Client: How does an antibody grip a surface that mixes acidic side chains, polar loops and exposed leucines? My target is the co-chaperonin GroES from the Parcubacteria group.

Target sequence: MNLKPLNDNVLIKPQAREEATKSGIVLPSSTQNEGPQKGQVLAVGEGRLLENGSRAPLAVSVGDQVMYKKSYSAEELELDEGKCVLVGESDILGIIK

Starting Fv: VH: EVQLQESGPGLVKPSETLSLTCTVSGDSNGVYYYNWIRQPPGRALEWMGYILLDVITKYSLSLRSRITISRDTSKNQYSLRLSSVTAADTAMYYCALARKEDALLTYWGQGTTVTVSS VL: DIVLTQSPSSLSASVGDRVTITCRASESVYRYGHNVLHWFQQKPGKAPKLLIYLADNLQSGVPSRFSGSGSGTDFTLTISSLQPEDFATYYCQQKRDSRITFGQGTKLEIK

Predicted structure:
């Protein structure tokens, strides 16, 4: 399924915790980790619609690795790529270089 | 600002399909959950389902085999189809919107009554 | 689905009374730092109106005599000084995940 986010929504593939450790050590998992998460941007919207009718472009692009925060209103989805999350750009804390 | 209006037949025969439309006006530049919620006479509110981004649907478990929600962005409308109705489906039907950002059901139509009767 | 059970199912109270209504969830409604439990007021013949969101936040335009509290599975709506316009049916609602459920409602009648 090709999901196109609208406005300033961003579709993210969360990074698995086992892939987050460089030493191969498996970290304890948590069903509701409240700290920032890592993930890869799968799709982006066309930007937030402004009052004058133009679009504020997103700072993230498809393929970026990002840090994002969990939100109670994030939409968790089961797509062909596996579990994904739909968040607003305001929930993205930064791009990991 | 955002205004919602339900429309459709008020009387549906048993075993047929209930079909309602919600017209969305007063425009917004937001992304919404487009919900249907019903209330049988004298009974509790029952969430039926929503559509998000025209392709993501979630339905209540009790209705999932009989319900379809779809959206026509060209007409600022979304619809409900509920198949194989019985008298138990007699209710007031509301359309309601929640912004994606907060998921709060803040916009409601006035409701439309549907009676299932021979 | 998460079942929400409200208590009492109905009550009568006088203007000026402090009224409490409870909502118990069959499992926690906590998600990513918030209890995703909301309260609605519904007057006869009208659509429901959001009063309290995320357990304890007052919706804009709602009088300050309304308040919410609770966490996890147990929640309370309080009206600190009941007014004549407050007779209505009150519903709790959750959306911890994708699916929404409502409580069975509490009908508040003025004596």
């Amino acid at each position: 399924m090709n999901l196109k986010p609208l406005n300033d929504n961003v579709l993210i593939k969360p990074q698995a915790r086992e892939e987050a450790t460089k030493s191969g050590i498996v970290l304890p998992s948590s069903t509701q980790n409240e700290g920032p998460q890592k993930g890869q941007v799968l799709a982006v919207g066309e930007g937030r619609l402004l009052e004058n009718g133009s679009r504020a472009p997103l700072a993230v692009s498809v393929g970026d690795q990002v840090m994002y925060k969990k939100s109670y209103s994030a939409e968790e989805l089961e797509l062909d790529e596996g579990k994904c999350v739909l968040v607003g750009e305001s929930d993205i804390l930064g791009i990991i270089k | 600002e955002v205004q919602l209006q339900e429309s459709g037949p008020g009387l549906v025969k048993p075993s047929e399909t209930l079909s309602l439309t919600c017209t969305v006006s007063g425009d917004s530049n937001g992304v919404y959950y487009y919900n249907w919620i019903r209330q049988p006479p004298g009974r509790a509110l029952e969430w039926m389902g929503y559509i998000l981004l025209d392709v993501i649907t979630k339905y209540s478990l009790s209705l999932r085999s009989r319900i379809t929600i779809s959206r026509d962005t060209s007409k600022n409308q979304y619809s409900l189809r509920l198949s194989s109705v019985t008298a138990a489906d007699t209710a007031m039907y509301y359309c309601a919107l929640a912004r994606k950002e907060d998921a709060l059901l803040t916009y409601w139509g006035q409701g439309t009554t549907v009676t299932v009767s021979s | 689905d998460i079942v929400l059970t409200q208590s009492p199912s109905s009550l009568s109270a006088s203007v000026g009374d402090r009224v409490t209504i409870t909502c118990r969830a069959s499992e926690s409604v906590y998600r990513y730092g918030h209890n995703v439990l909301h309260w609605f007021q519904q007057k006869p013949g009208k659509a429901p109106k959001l009063l309290i969101y995320l357990a304890d936040n007052l919706q804009s335009g709602v009088p300050s005599r309304f308040s919410g509290s609770g966490s996890g599975t147990d929640f309370t709506l309080t009206i600190s000084s009941l007014q004549p316009e407050d007779f209505a049916t009150y519903y709790c609602q959750q959306k911890r995940d994708s699916r929404i459920t409502f409580g069975q409602g509490t009908k508040l009648e003025i004596k």

Consultant: It has to cover the greasy parts while giving buried polar groups partners to replace the water they lose. Every structure and outcome here comes from computed predictions, not from measurements. Numbering is sequential along each chain; antibody residues carry VH or VL, and all others belong to GroES.

Client: What happens to binding with VH V31→I/K58→R/E101→D?

Consultant: It is predicted to deteriorate, so the start remains the parent sequence. VH I31 keeps the valine's contact with L6 but loses N7. VH R58 gains a salt bridge to E75 and a hydrogen bond to the E76 backbone, while VH D101 still bonds to S73 and avoids the like charge of D8. However, VH K100 lets go of L86, which may outweigh those gains.

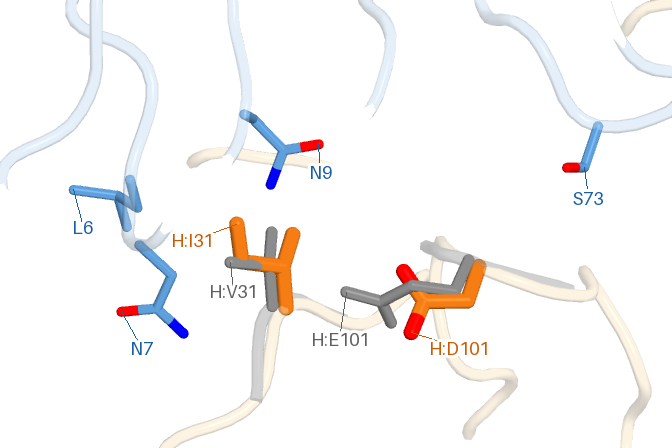
VH V31→I/E101→D, with old side chains gray, new ones orange, and target L6, N7, N9 and S73 blue. Dashes in these pictures mark polar contacts in a single prediction; a bond that most other predictions lack is treated as absent in the text.

Client: Does VH I56→M/VL G33→N leave affinity intact?

Consultant: Yes, predicted affinity is about the same, and the parent sequence stays. VH M56 lies against L3 and L77 as isoleucine does, suggesting that either hydrophobic shape fits. VL N33 adds packing on E34, while elsewhere VH Y50 loses its hydrogen bond to E75.

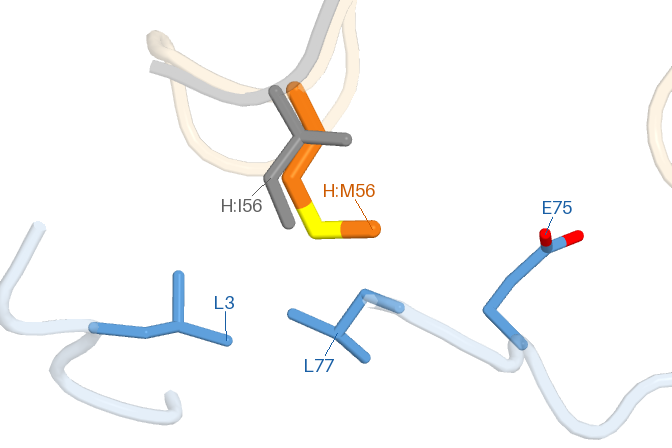
VH I56→M beside target L3, E75 and L77.

Client: Would VH L52→F/E101→G make the binder better?

Consultant: Probably not; the mutant is predicted to be worse. VH F52 extends the leucine's E75 contact to L86, and VH G101 keeps the backbone bond to S73. VH Y50 loses its bond to E75, but the previous mutant tolerates that loss, so the contacts give no clear explanation.

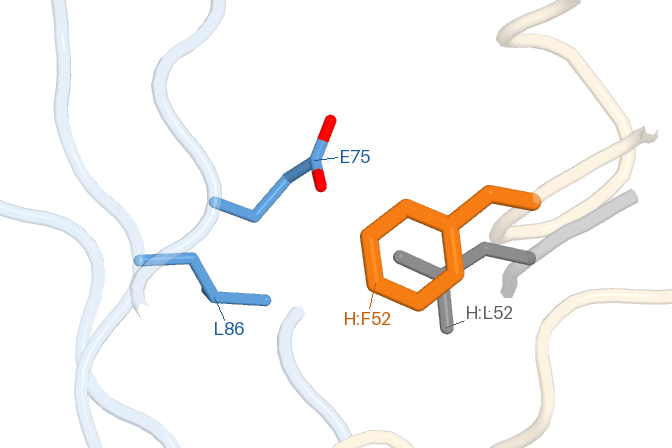
VH L52→F beside target E75 and L86.

Client: Any binding benefit from VH G30→N/VH E101→L/VL Y32→D?

Consultant: None. It is a large predicted liability, with no reliable pose to inspect. In the parent sequence, VL Y32 rests on K70, S71 and Y72 and hydrogen-bonds to E76. Aspartate would remove that ring and put a negative charge near E76, though either VH substitution could also be responsible.

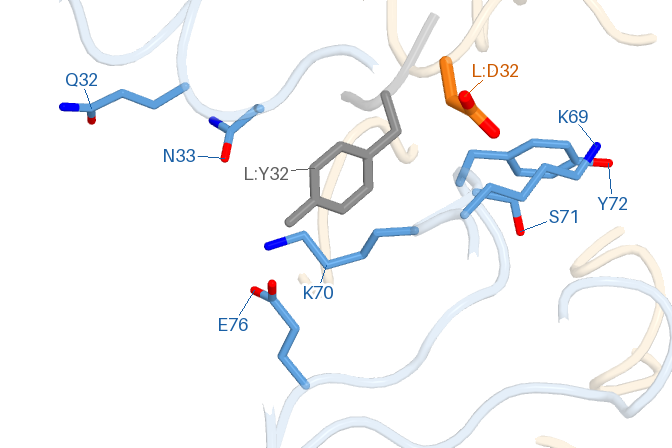
VL Y32→D with the surrounding target residues, including K70, S71, Y72 and E76.

Client: Would the VH Y50→H/E101→L/D102→F mutant outcompete the parent sequence?

Consultant: No, it is expected to lose badly, and its placement is also uncertain. The original residues bond to E75, S73 and Y72 respectively, with VH E101 and VH D102 using their backbones. Bulky hydrophobic replacements might distort their loop, CDR-H3.

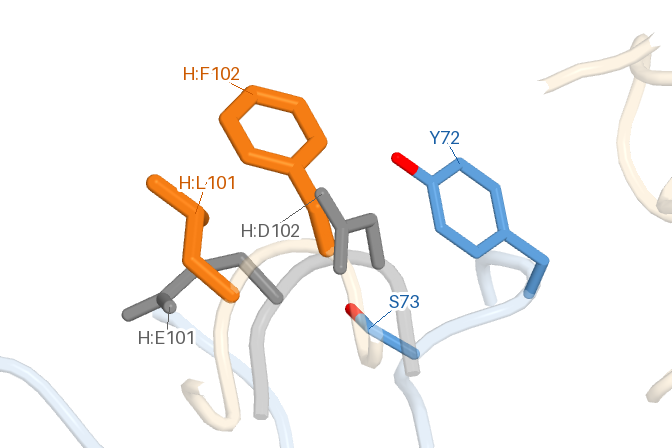
VH E101→L/D102→F near target Y72 and S73.

Client: Does VH N29→S/VL H34→W/VL K95→R disrupt association?

Consultant: No, modelled association is promoted, and this becomes the parent sequence. VH S29 gives up L49 but keeps its backbone bond to N7. The larger ring of VL W34 covers S71 as well as Y72, and VL R95 preserves the salt bridge to E75, which VH K58 now joins. Broader aromatic cover and added charge pairing may help, but no substitution can take sole credit.

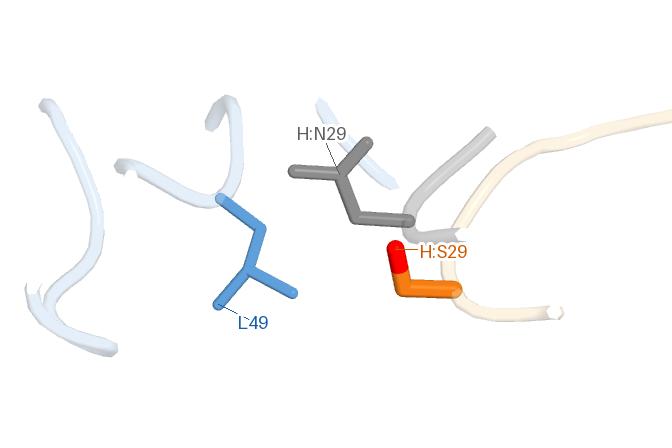
VH N29→S beside target L49.

Client: How does binding respond to VL Y32→T/L54→F?

Consultant: It is predicted to deteriorate. VL F54 meets Y72 just as leucine does. VL T32, however, retains only S71, losing the tyrosine's packing on Q32 and K70 and its hydrogen bonds to K70 and E76. Threonine seems too short to span this site.

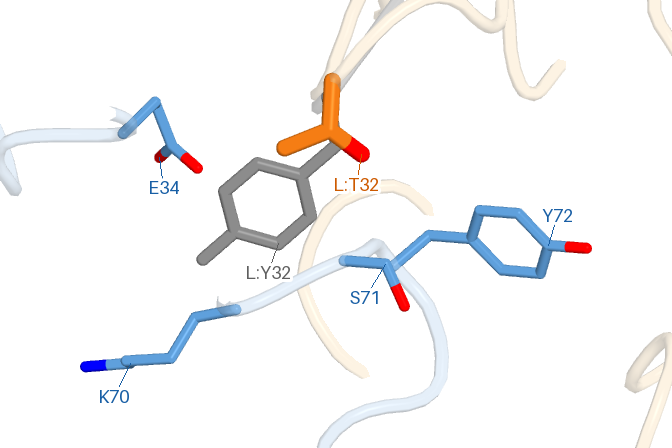
VL Y32→T near target E34, K70, S71 and Y72, with the old binder laid onto the new pose.

Client: Is affinity unchanged by VH V31→F/A103→T?

Consultant: No, predicted affinity actually increases, and both substitutions are carried forward. Where valine touches L6 and N7, VH F31 reaches L6, N9 and L86. VH T103 settles against S73, which alanine only grazes. Both plausibly fill spare room, with the phenyl ring suiting the target's leucines.

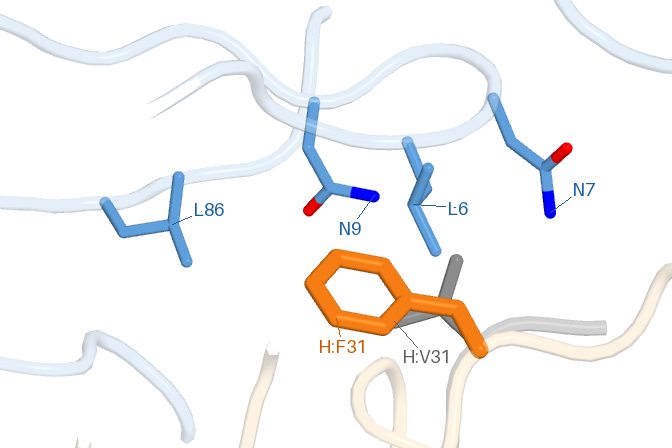
VH V31→F among target L6, N7, N9 and L86.

Client: Would VL Y30→L/R31→S/V36→S improve the binder?

Consultant: Probably not; it looks far worse in the prediction. VL S31 still touches Y72 but lacks the arginine's salt bridge to E76 and its bonds to the Y72 and A74 backbones. VL S36 loses the valine's packing on Y72, and VL L30 loses a faint contact with Q32. The arginine looks the costliest loss, although it is not isolated here.

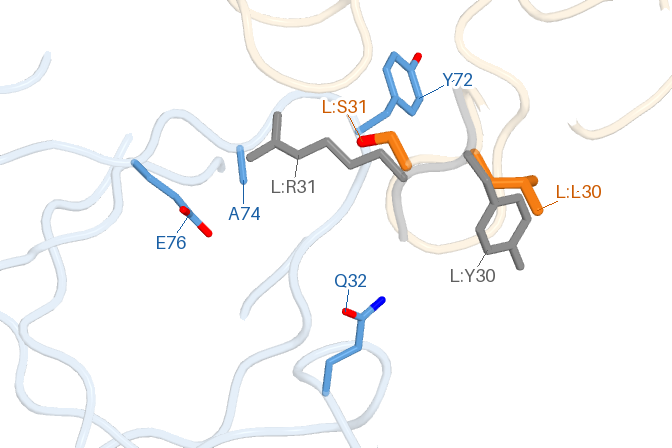
VL Y30→L/R31→S near target Q32, Y72, A74 and E76.

Client: Any binding benefit from VH Y33→F/E101→D?

Consultant: Yes, a predicted benefit, making this the parent sequence. VH F33 gives up a hydrogen bond to E75 but still leans on it. VH D101 remains near D8 and bonded to S73, and now hydrogen-bonds to N9, as does VH K100. VL S98 also bonds to E75. The shorter acid may position the loop to meet N9. It lacks that bond in the first mutant, which fares worse, so its value seems to depend on its neighbours.

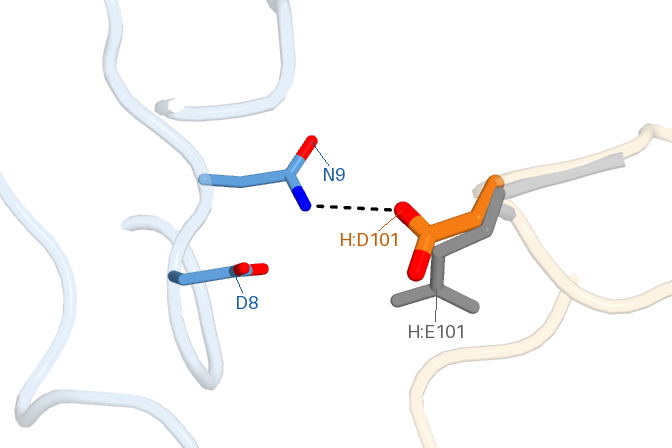
VH E101→D beside target D8 and N9.

Client: Would VH D101→T/VL Y30→F outcompete the parent sequence?

Consultant: No, it is expected to lose. VH T101 keeps the S73 bond and removes the like charge near D8, yet neither it nor VH K100 now bonds to N9. VL F30 also loses the backbone bond to Q32. Relieving the repulsion apparently does not repay those losses.

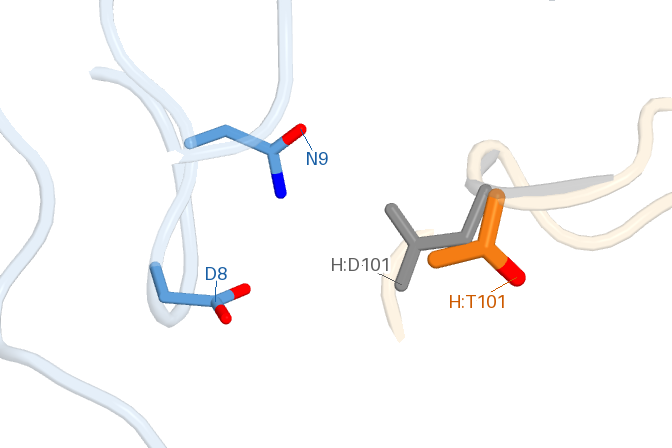
VH D101→T beside target D8 and N9.

Client: Does VH G30→R/F33→L disrupt association?

Consultant: Yes, modelled association is severely disrupted. VH L33 only brushes E75, where the ring packs against it. VH R30 finds no stable partner where glycine skims L6, and neighbouring VH S29 loses its bond to N7. Glycine may permit a loop shape that larger residues disfavor.

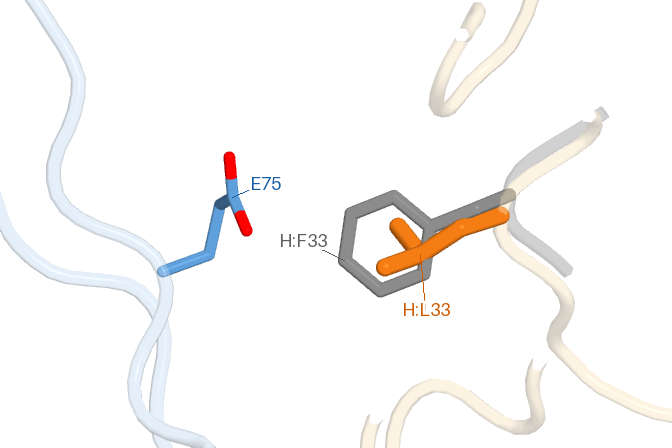
VH F33→L beside target E75.

Client: What happens to binding with VH G30→L/L52→F?

Consultant: It is predicted to deteriorate sharply. VH L30 makes no lasting contact, and VH F52 rests on L77 instead of grazing E75 and L86. Elsewhere, VH L53 loses L6, VH K100 loses N9, and VL R31 loses its salt bridge to E76. Such scattered losses suggest a shifted fit, which either substitution could cause.

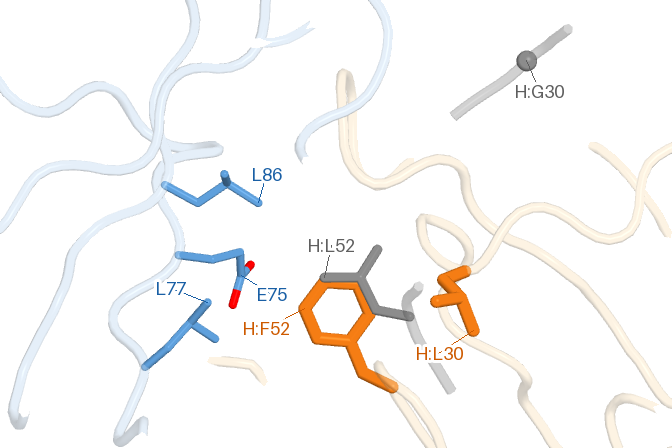
VH G30→L/L52→F with target E75, L77 and L86.

Client: Does VH D101→G/VL W34→H leave affinity intact?

Consultant: No, predicted affinity drops. VL H34 still meets Y72, though with a smaller ring. VH G101 keeps the backbone bond to S73 but has no side chain for N9, and VH K100 loses N9 too. This echoes the threonine mutant and suggests that the N9 bonds matter.

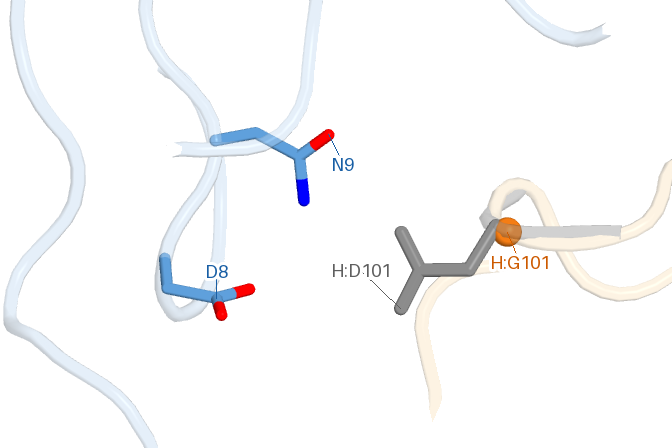
VH D101→G beside target D8 and N9.

Client: Would VH L53→W/K100→F make a better binder?

Consultant: Probably not; it is computed to be far worse, with no trustworthy pose. In the parent sequence, VH L53 sits against L3 and L6, while VH K100 lies along L86 and bonds to N9 and the S73 and L86 backbones. A phenyl ring cannot donate such bonds, and tryptophan may crowd the leucines.

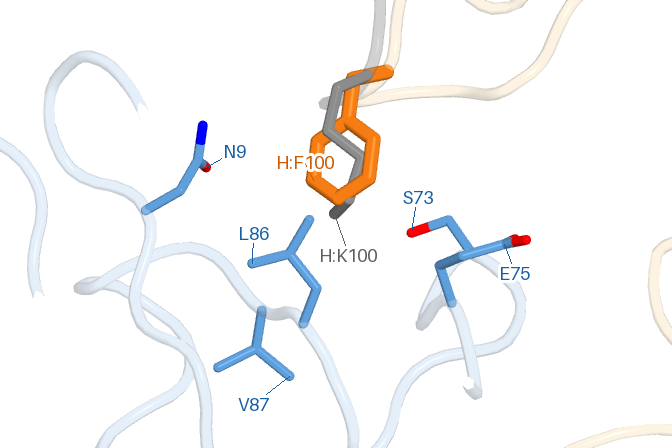
VH K100→F among target N9, S73, E75, L86 and V87.

Client: Which design comes out best overall?

Consultant: The one carrying VH N29→S/V31→F/Y33→F/E101→D/A103→T and VL H34→W/K95→R. It is predicted to bind far better than the start, with a confidently modelled interface.

Final Fv: VH: EVQLQESGPGLVKPSETLSLTCTVSGDSSGFYFYNWIRQPPGRALEWMGYILLDVITKYSLSLRSRITISRDTSKNQYSLRLSSVTAADTAMYYCALARKDDTLLTYWGQGTTVTVSS VL: DIVLTQSPSSLSASVGDRVTITCRASESVYRYGWNVLHWFQQKPGKAPKLLIYLADNLQSGVPSRFSGSGSGTDFTLTISSLQPEDFATYYCQQRRDSRITFGQGTKLEIK

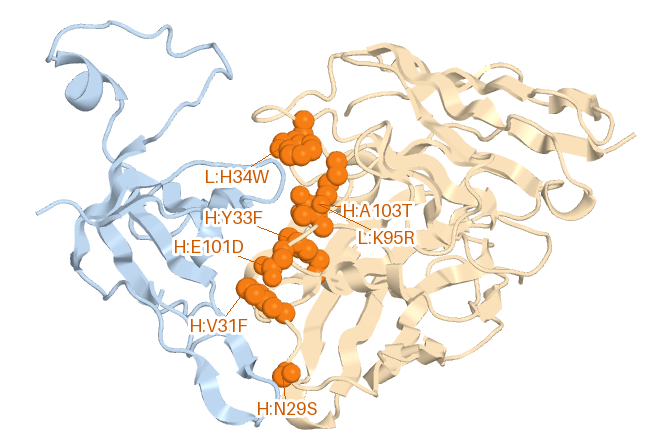
The final complex, with the target pale blue, the binder pale orange, and side chains that differ from the start as orange spheres.

Client: So what does this target want from a binder?

Consultant: The predictions favor hydrophobic cover for its leucines: phenylalanine at VH 31 against L6 and L86, leucine at VH 53 against L3 and L6, and isoleucine or methionine at VH 56 against L77. Target Y72 suits a similar surround of VL W34, VL V36 and VL L54.

For its acids, they favor positive charges backed by hydrogen-bond donors. E75 pairs with VL R95, VH Y50 and VL S98, with VH F33 alongside, and E76 pairs with VL R31 and VL Y32. In CDR-H3, they favor lysine at VH 100 and aspartate at VH 101 where both can reach N9, plus threonine at VH 103 against S73.

They disfavor replacing VH G30, putting phenylalanine at VH 52, shortening VL R31 or VL Y32, and placing bulky hydrophobic residues at VH 100 to 102. Every mutant combines substitutions, so each of these preferences remains an inference.